How a small protein meets a surface that is both greasy and acidic

How does a small protein hold on to a surface where oily patches lie right beside acidic groups? Oily side chains want to be buried away from water, while charged ones want either water or a partner of opposite charge. A binder here has to satisfy both, often with neighbouring residues. The target is YbeY from Actinomycetota, an endoribonuclease that takes part in ribosomal RNA maturation. The structures and the binding effects described here are all computed from models, and no experiment has tested them.

Target, YbeY: MIPDVFVANEQDEIRVDEEFWVELAKGVLESQGVSGAGELSVLFVDEAAIASLNERFMNKSGPTDVLSFPIDLDSTLGGRSPDSGGTGPAGGGPKKSDLPYLLGDVVICPKVAMVQCEEHLGDRGHDGSFDDEIALLLVHGILHLRGMDHEQDDEAEIMEAKEDEILSSIYRPLKERRQR
Starting design, a 76-residue minibinder: GRYEVIRNVVEELYKTKELEKVLERLLKAKEPEQPVIFYLSKEDGDIYFVRVQRVGDYFVFKVIALGYIAVPIPPQ

A model of the two together, with the target as the first chain:
Amino acid sequence: MIPDVFVANEQDEIRVDEEFWVELAKGVLESQGVSGAGELSVLFVDEAAIASLNERFMNKSGPTDVLSFPIDLDSTLGGRSPDSGGTGPAGGGPKKSDLPYLLGDVVICPKVAMVQCEEHLGDRGHDGSFDDEIALLLVHGILHLRGMDHEQDDEAEIMEAKEDEILSSIYRPLKERRQR
Amino acid sequence: GRYEVIRNVVEELYKTKELEKVLERLLKAKEPEQPVIFYLSKEDGDIYFVRVQRVGDYFVFKVIALGYIAVPIPPQ
Repeated sequence: MIPDVFVANEQDEIRVDEEFWVELAKGVLESQGVSGAGELSVLFVDEAAIASLNERFMNKSGPTDVLSFPIDLDSTLGGRSPDSGGTGPAGGGPKKSDLPYLLGDVVICPKVAMVQCEEHLGDRGHDGSFDDEIALLLVHGILHLRGMDHEQDDEAEIMEAKEDEILSSIYRPLKERRQR
Repeated sequence: GRYEVIRNVVEELYKTKELEKVLERLLKAKEPEQPVIFYLSKEDGDIYFVRVQRVGDYFVFKVIALGYIAVPIPPQ
């Protein structure tokens, strides 16, 4: 079973081809051997929104280009009366096995990508375009989600090599087909 | 900590007519629907995105970056 990808565009400053990014994200997950009833969320948001997330969860000021949030399923189900005598997490509601396996969230700011994409012209086949930048950020964000459960999460050279492989084998063929 | 934030965000969302319309649609759908994203801006400048979907007898509210809460659907 191929994981489901949910893409939502929550900004209107920069045009985003949501269907293309769904297709890329699914291809990336498949190429990385992700299977089962998993779900990825990709959100395109404005600068104010990503800055809020960046400050609250990364302790950095200002907007950024991409954030990845792995899922933490410490769920709390509804309110409980203190008088019930209950202790610990409530056991009501759907069981974890009943929920799709949530891979996490990738949040991208298209405005930041648009401002910075020309800086990457010539880097490993990047053509300086907005689309090449979004593709890089999306692939980067997905790879971070997959590495966040692993203690070995920061070998940048290995990650860049994986990014380059995915962009070359998955993204660029999709990009060429769309142009036709 | 996190559940209080999640609960407060979801409670604020329940005050909106937009959520009411989405929940009604999710109740009536014969087929699984795509999740719906809500944007909520607090007075302190904090911005939240809440993904809402139906899973069986529950509405699941996923607050991006924080976690989720599942709200039972009343018997119809």

Look at the target's side first. L43, V45, A49, F57, F69, L99 and L102 offer nonpolar surface, while E10, E39, D46, D72, D74 and D105 bring negative charge, and R56 is a lone positive group among them. In the starting model the binder lays its strands and nearby loops across this mixture, and its first helix reaches D72 through R2. Each mutant below changes one residue of the working design, which at first is the starting design itself.

What happens if a loop residue loses its freedom to bend? The swap is I64P, in the loop after the binder's third strand. Predicted binding is weaker, and the working design stays as it was. I64 lies against the target's L43 and D105, whereas P64 has no reliably modelled position. Proline is rigid and offers less oily surface than isoleucine, which may be why it fits poorly, though without a dependable model the contacts can't confirm that.

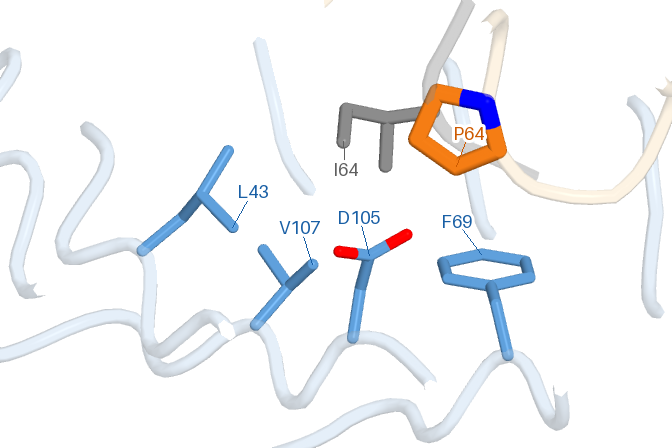
The swap I64P in close-up, with the old side chain in gray, the new one in orange and the target's L43, F69, D105 and V107 in blue. Here and below, any dashes link polar atoms that lie close in one sampled model; only those that persist from model to model count as bonds in the text.

Next door sits A65, a very small residue. Can it become a long, positive one, as in A65R? The predicted effect is strongly negative, so alanine stays. A65 nestles against the target's F57 and F69, two aromatic rings. The model gives no trustworthy placement for R65, but a bulky charged group probably suits a small space beside two rings badly.

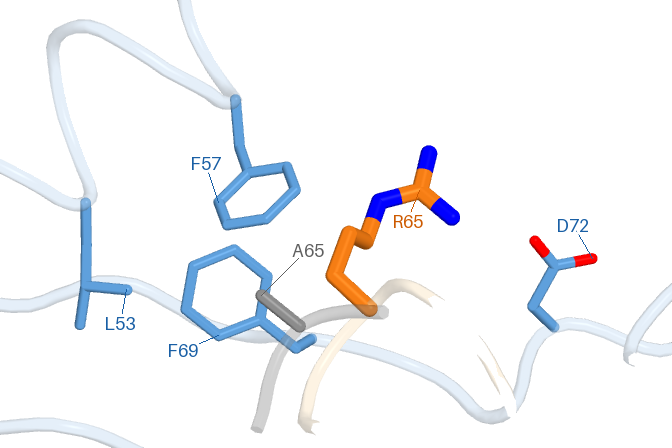
The swap A65R in close-up, with the target's L53, F57, F69 and D72.

Is charge the whole trouble at that position, or does size matter too? A65L tests an oily side chain that is larger than alanine. Predicted binding is again weaker, though not by as much as with arginine, and the swap is dropped. Alanine's contacts with F57 and F69 are the ones at stake, and L65 can't be placed with confidence either. Since leucine carries no charge, bulk alone may be enough to do harm here.

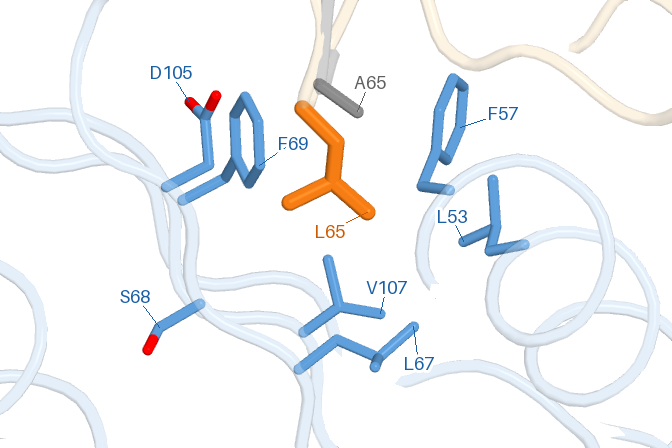
The swap A65L in close-up, with the target's L53, F57, L67, S68, F69, D105 and V107.

Now move to the first strand of the binder, where Y39 sits. What does a positive charge do there, in Y39K? The predicted effect is positive, and K39 joins the working design. Y39 has no steady contact with the target, while K39 forms a salt bridge with the target's D46. The likely reason is simple: an idle side chain gives way to one whose charge is opposite to that of a nearby acid.

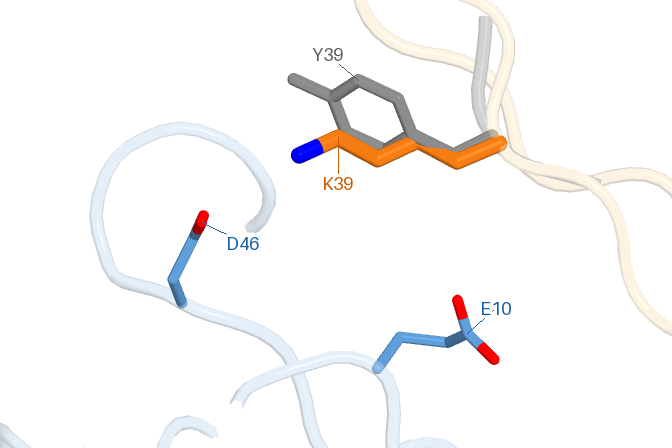
The swap Y39K in close-up, with the target's E10 and D46.

With K39 in place, consider Q53 on the second strand. Does it matter if this polar residue becomes histidine, Q53H? Predicted binding is about the same, so glutamine is kept. Q53 only grazes the target's E39, and H53 only grazes P100. V55 also gains contact with D98, with no visible benefit. A residue with so little hold on the target probably has little to lose or gain.

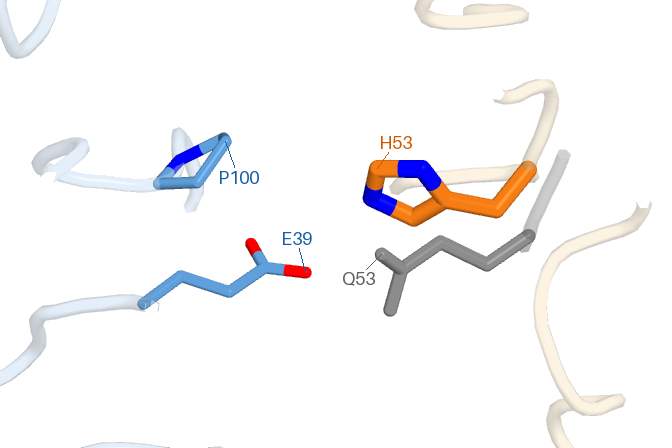
The swap Q53H in close-up, with the target's E39 and P100.

F49 lies further back on the same strand. Could an acid, F49E, do its job? Predicted binding is far weaker, and phenylalanine stays. F49 covers the target's E10, L43, V45 and A49, but E49 ends up near E10 with the same negative charge. The whole pose shifts: K39 leaves D46 for E10, and I37 and I47 each lose a contact. The probable cause is the loss of a large oily ring, made worse by repulsion between two acids.

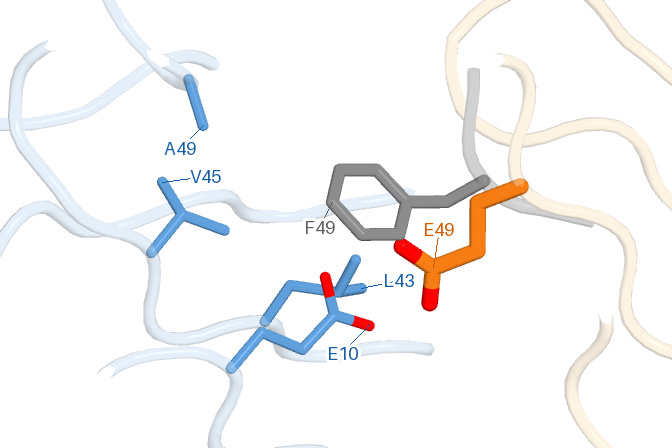
The swap F49E in close-up, with the target's E10, L43, V45 and A49.

What about L66, at the start of the fourth strand, when it turns into arginine in L66R? The predicted effect is strongly negative, and the swap is rejected. Curiously, both L66 and R66 rest against the target's F57, so the list of contacts alone doesn't explain the drop. One plausible reading is that a charged group pays a price for sitting against an oily ring where leucine pays none.

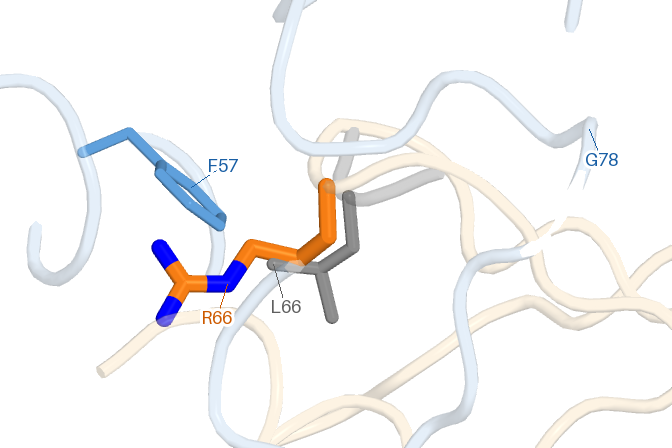
The swap L66R in close-up, with the target's F57 and G78.

Two residues along that strand is Y68. Should arginine fare any differently here, in Y68R? Predicted binding is stronger, and R68 joins K39 in the working design. Y68 touches the target's L99. R68 keeps that contact, adds L102, forms a salt bridge with D74, and hydrogen-bonds through its side chain to the backbone of P100. The pose also shifts, and K62 gains a hydrogen bond to S41, so the gain may not be all R68's own. Still, a long side chain with a charge at its tip seems apt where oily residues border an acid.

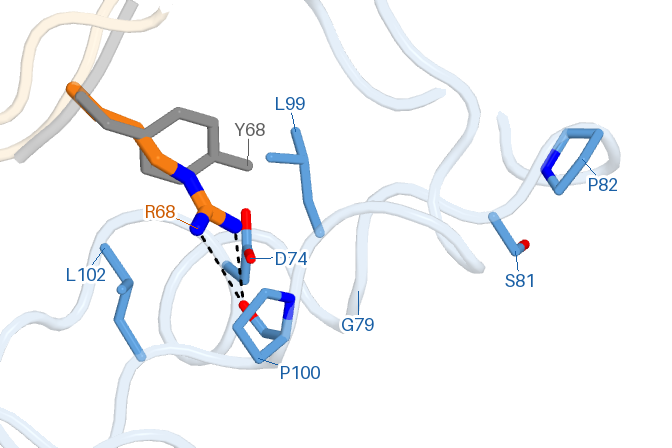
The swap Y68R in close-up, with the target's D74, G79, S81, P82, L99, P100 and L102.

K62, on the third strand, faces another acid. Is a polar but uncharged residue enough, as in K62Q? Predicted binding is weaker, and lysine remains. K62 lies against the target's L102, hydrogen-bonds to S41 and forms a salt bridge with D105. Q62 keeps L102 and still reaches D105, but only by a hydrogen bond, and it loses S41. Losing the positive charge opposite D105 is a likely part of the cost.

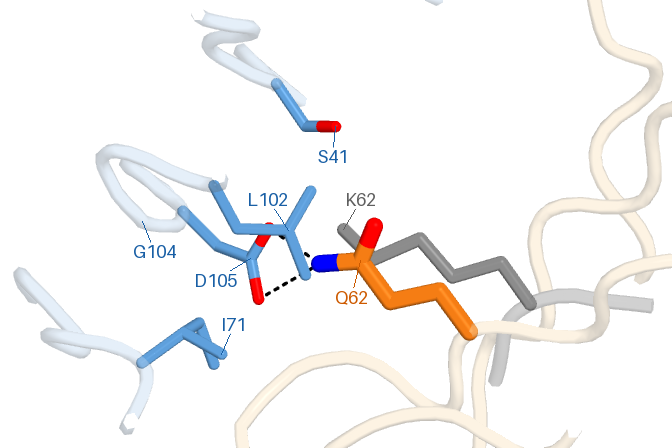
The swap K62Q in close-up, with the target's S41, I71, L102, G104 and D105.

How much does the interface rely on V55, near the end of the second strand? V55A trims it to a smaller residue. Predicted binding hardly changes, and valine is retained. V55 rests on the target's D98 and L99, while A55 makes only faint contact with P94 and L99. The lost contact apparently counts for little, perhaps because valine is small to begin with.

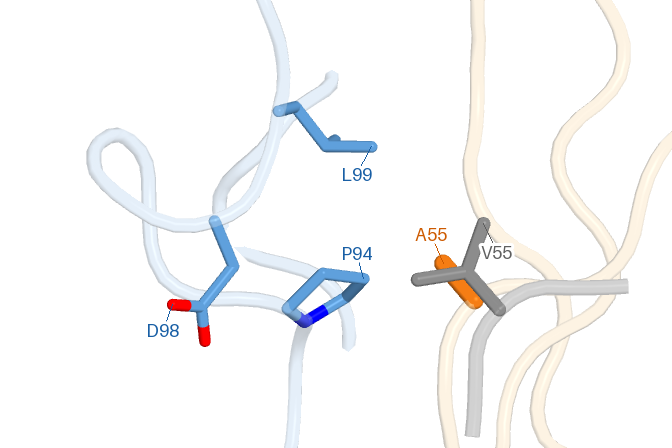
The swap V55A in close-up, with the target's P94, D98 and L99.

R2, on the first helix, holds a salt bridge with the target's D72. Can an aromatic residue replace it, in R2Y? The prediction shows no clear difference, so arginine stays. Y2 gives up the salt bridge and lies against F57 instead. One kind of contact seems to make up for the other, ring against ring in place of charge against charge.

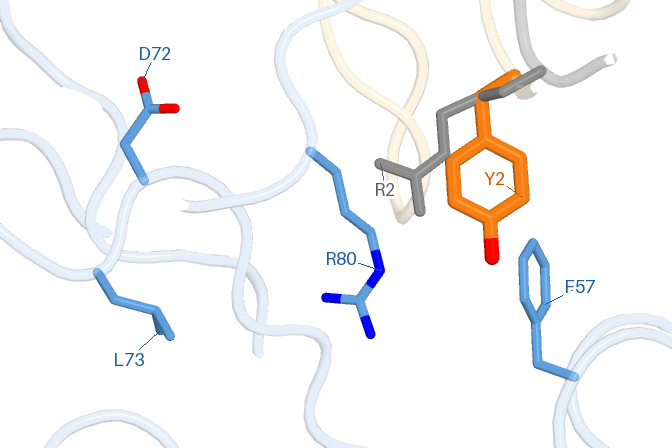
The swap R2Y in close-up, with the target's F57, D72, L73 and R80.

Return to position 68, where arginine now sits. Would a shorter polar residue do, as in R68N? The predicted effect is negative, and the swap isn't kept. R68 has its salt bridge with D74, its contacts with L99 and L102, and its hydrogen bond to the backbone of P100. N68 keeps only a slight touch on L102. K62's hydrogen bond to S41 and I47's contact with S52 disappear as well. Asparagine is probably too short, and it has no charge to offer D74.

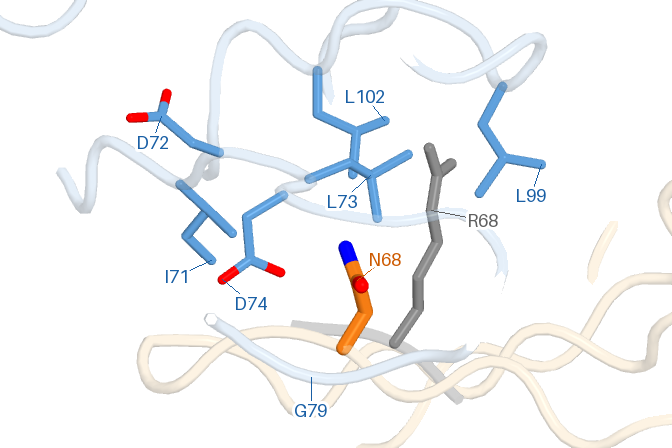
The swap R68N in close-up, with the target's I71, D72, L73, D74, G79, L99 and L102.

Does lysine, slimmer than arginine, fit in place of A65? The mutant is A65K. Predicted binding is weaker, and alanine holds its place. A65 and K65 make the same listed contacts: both lie against F57 and F69, and both hydrogen-bond through their own backbone to D105. The only recorded loss is K62's hydrogen bond to S41, so the contacts explain little. As with leucine and arginine, the added size may be the problem.

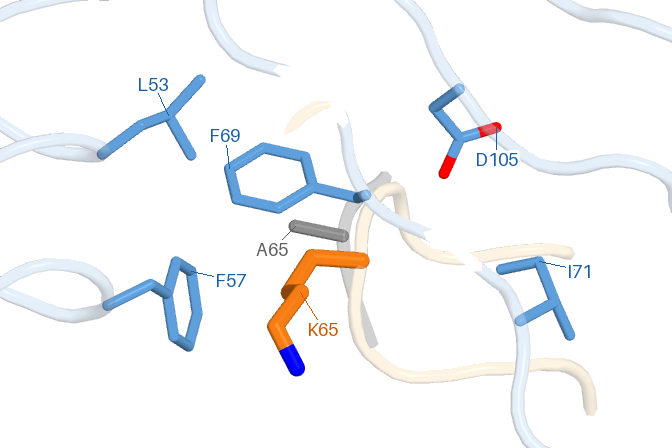
The swap A65K in close-up, with the target's L53, F57, F69, I71 and D105.

Y3, on the first helix, has no steady contact with the target. Does Y3E give it something useful to do? Predicted binding is about the same, so tyrosine remains. E3 lies against L77, and so does I6. R7 gains a hydrogen bond to the backbone of G78, and R68 gains one to T76. Why so many new contacts bring no predicted gain isn't clear from the model, and it is a reminder that counting contacts is not the same as predicting binding.

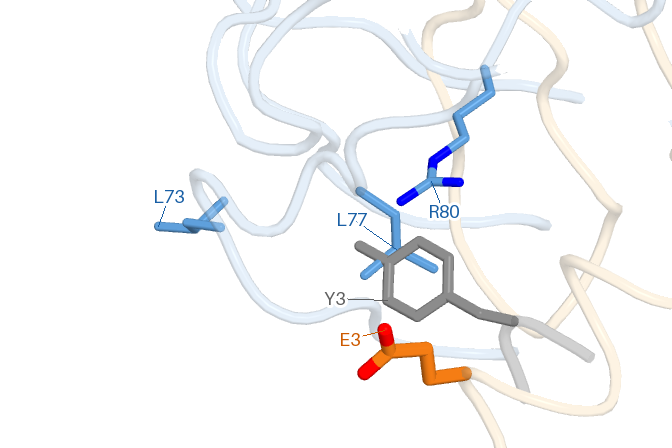
The swap Y3E in close-up, with the target's L73, L77 and R80.

If position 55 accepts a smaller residue, does it accept a long charged one, V55K? Again there is no real change in the prediction, and valine is kept. V55 meets D98 and L99, while K55 keeps L99 and forms no salt bridge with D98. Small, oily or charged, the side chain here seems to matter little, perhaps because the site isn't tightly enclosed.

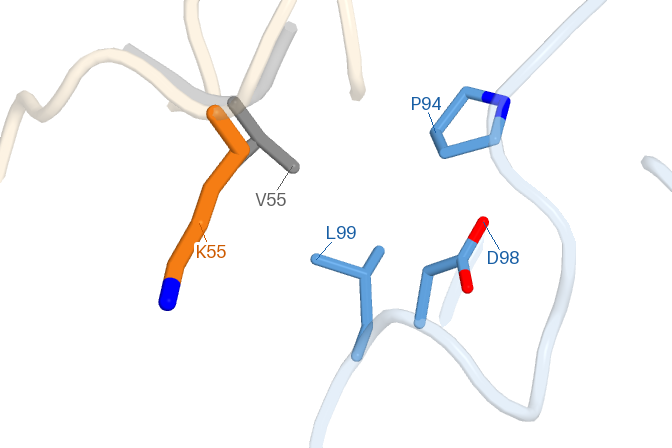
The swap V55K in close-up, with the target's P94, D98 and L99.

Y58, on the third strand, lies against the target's G93 and P94. Does a larger aromatic residue, Y58W, grip better? Predicted binding stays level, and tyrosine is kept. W58 holds G93 and P94 and spreads to P89 and G92, while R51 loses its hydrogen bond to S41. The wider contact and the lost bond may offset each other, though nothing here separates the two.

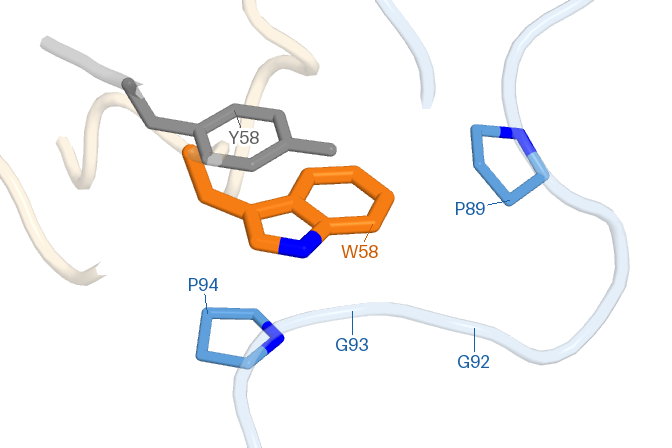
The swap Y58W in close-up, with the target's P89, G92, G93 and P94.

Which design comes out best overall? It is the working design with Y39K and Y68R, and its predicted binding is far stronger than that of the starting design.

Final design: GRYEVIRNVVEELYKTKELEKVLERLLKAKEPEQPVIFKLSKEDGDIYFVRVQRVGDYFVFKVIALGRIAVPIPPQ

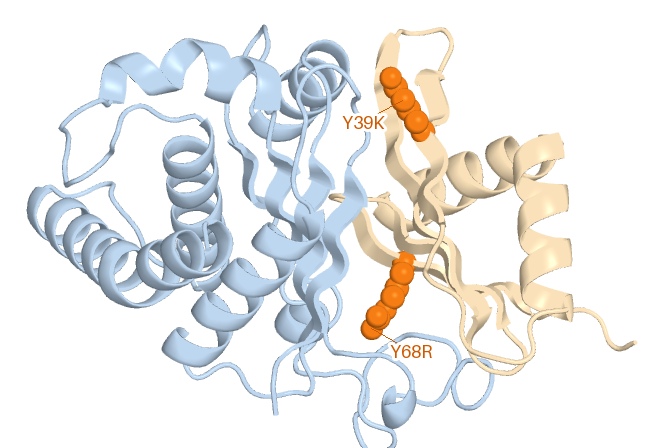
The whole final complex, with the target in pale blue, the binder in pale orange, and the side chains at positions 39 and 68, which differ from the start, as orange spheres.

So what does this target want from a binder? The predictions favor oily side chains where the target is oily: F49 over L43, V45 and A49, L66 against F57, and I64 beside L43. An acid at 49, an arginine at 66 or a proline at 64 is best avoided. At 65 they favor a small residue, since leucine, lysine and arginine all do worse than alanine beside F57 and F69.

Near the acids, they favor positive charge with enough reach. K39 pairs with D46, K62 with D105, and R68 with D74 while also covering L99 and L102. Glutamine at 62 and asparagine at 68 both fall short. The benefit of R68 over tyrosine comes with a shift in pose, so its exact share stays uncertain.

Positions 2, 3, 53, 55 and 58 tolerate the swaps tried, which makes them reasonable places to change a residue for other reasons. Other modelled contacts, such as D46 of the binder with R56 of the target, or R51 with E39, fit the same logic of opposite charges, but no swap tests them. The broad lesson is to match each side chain to its immediate neighbours, because arginine is predicted to help at 68 and to do serious harm at 66, just two residues away.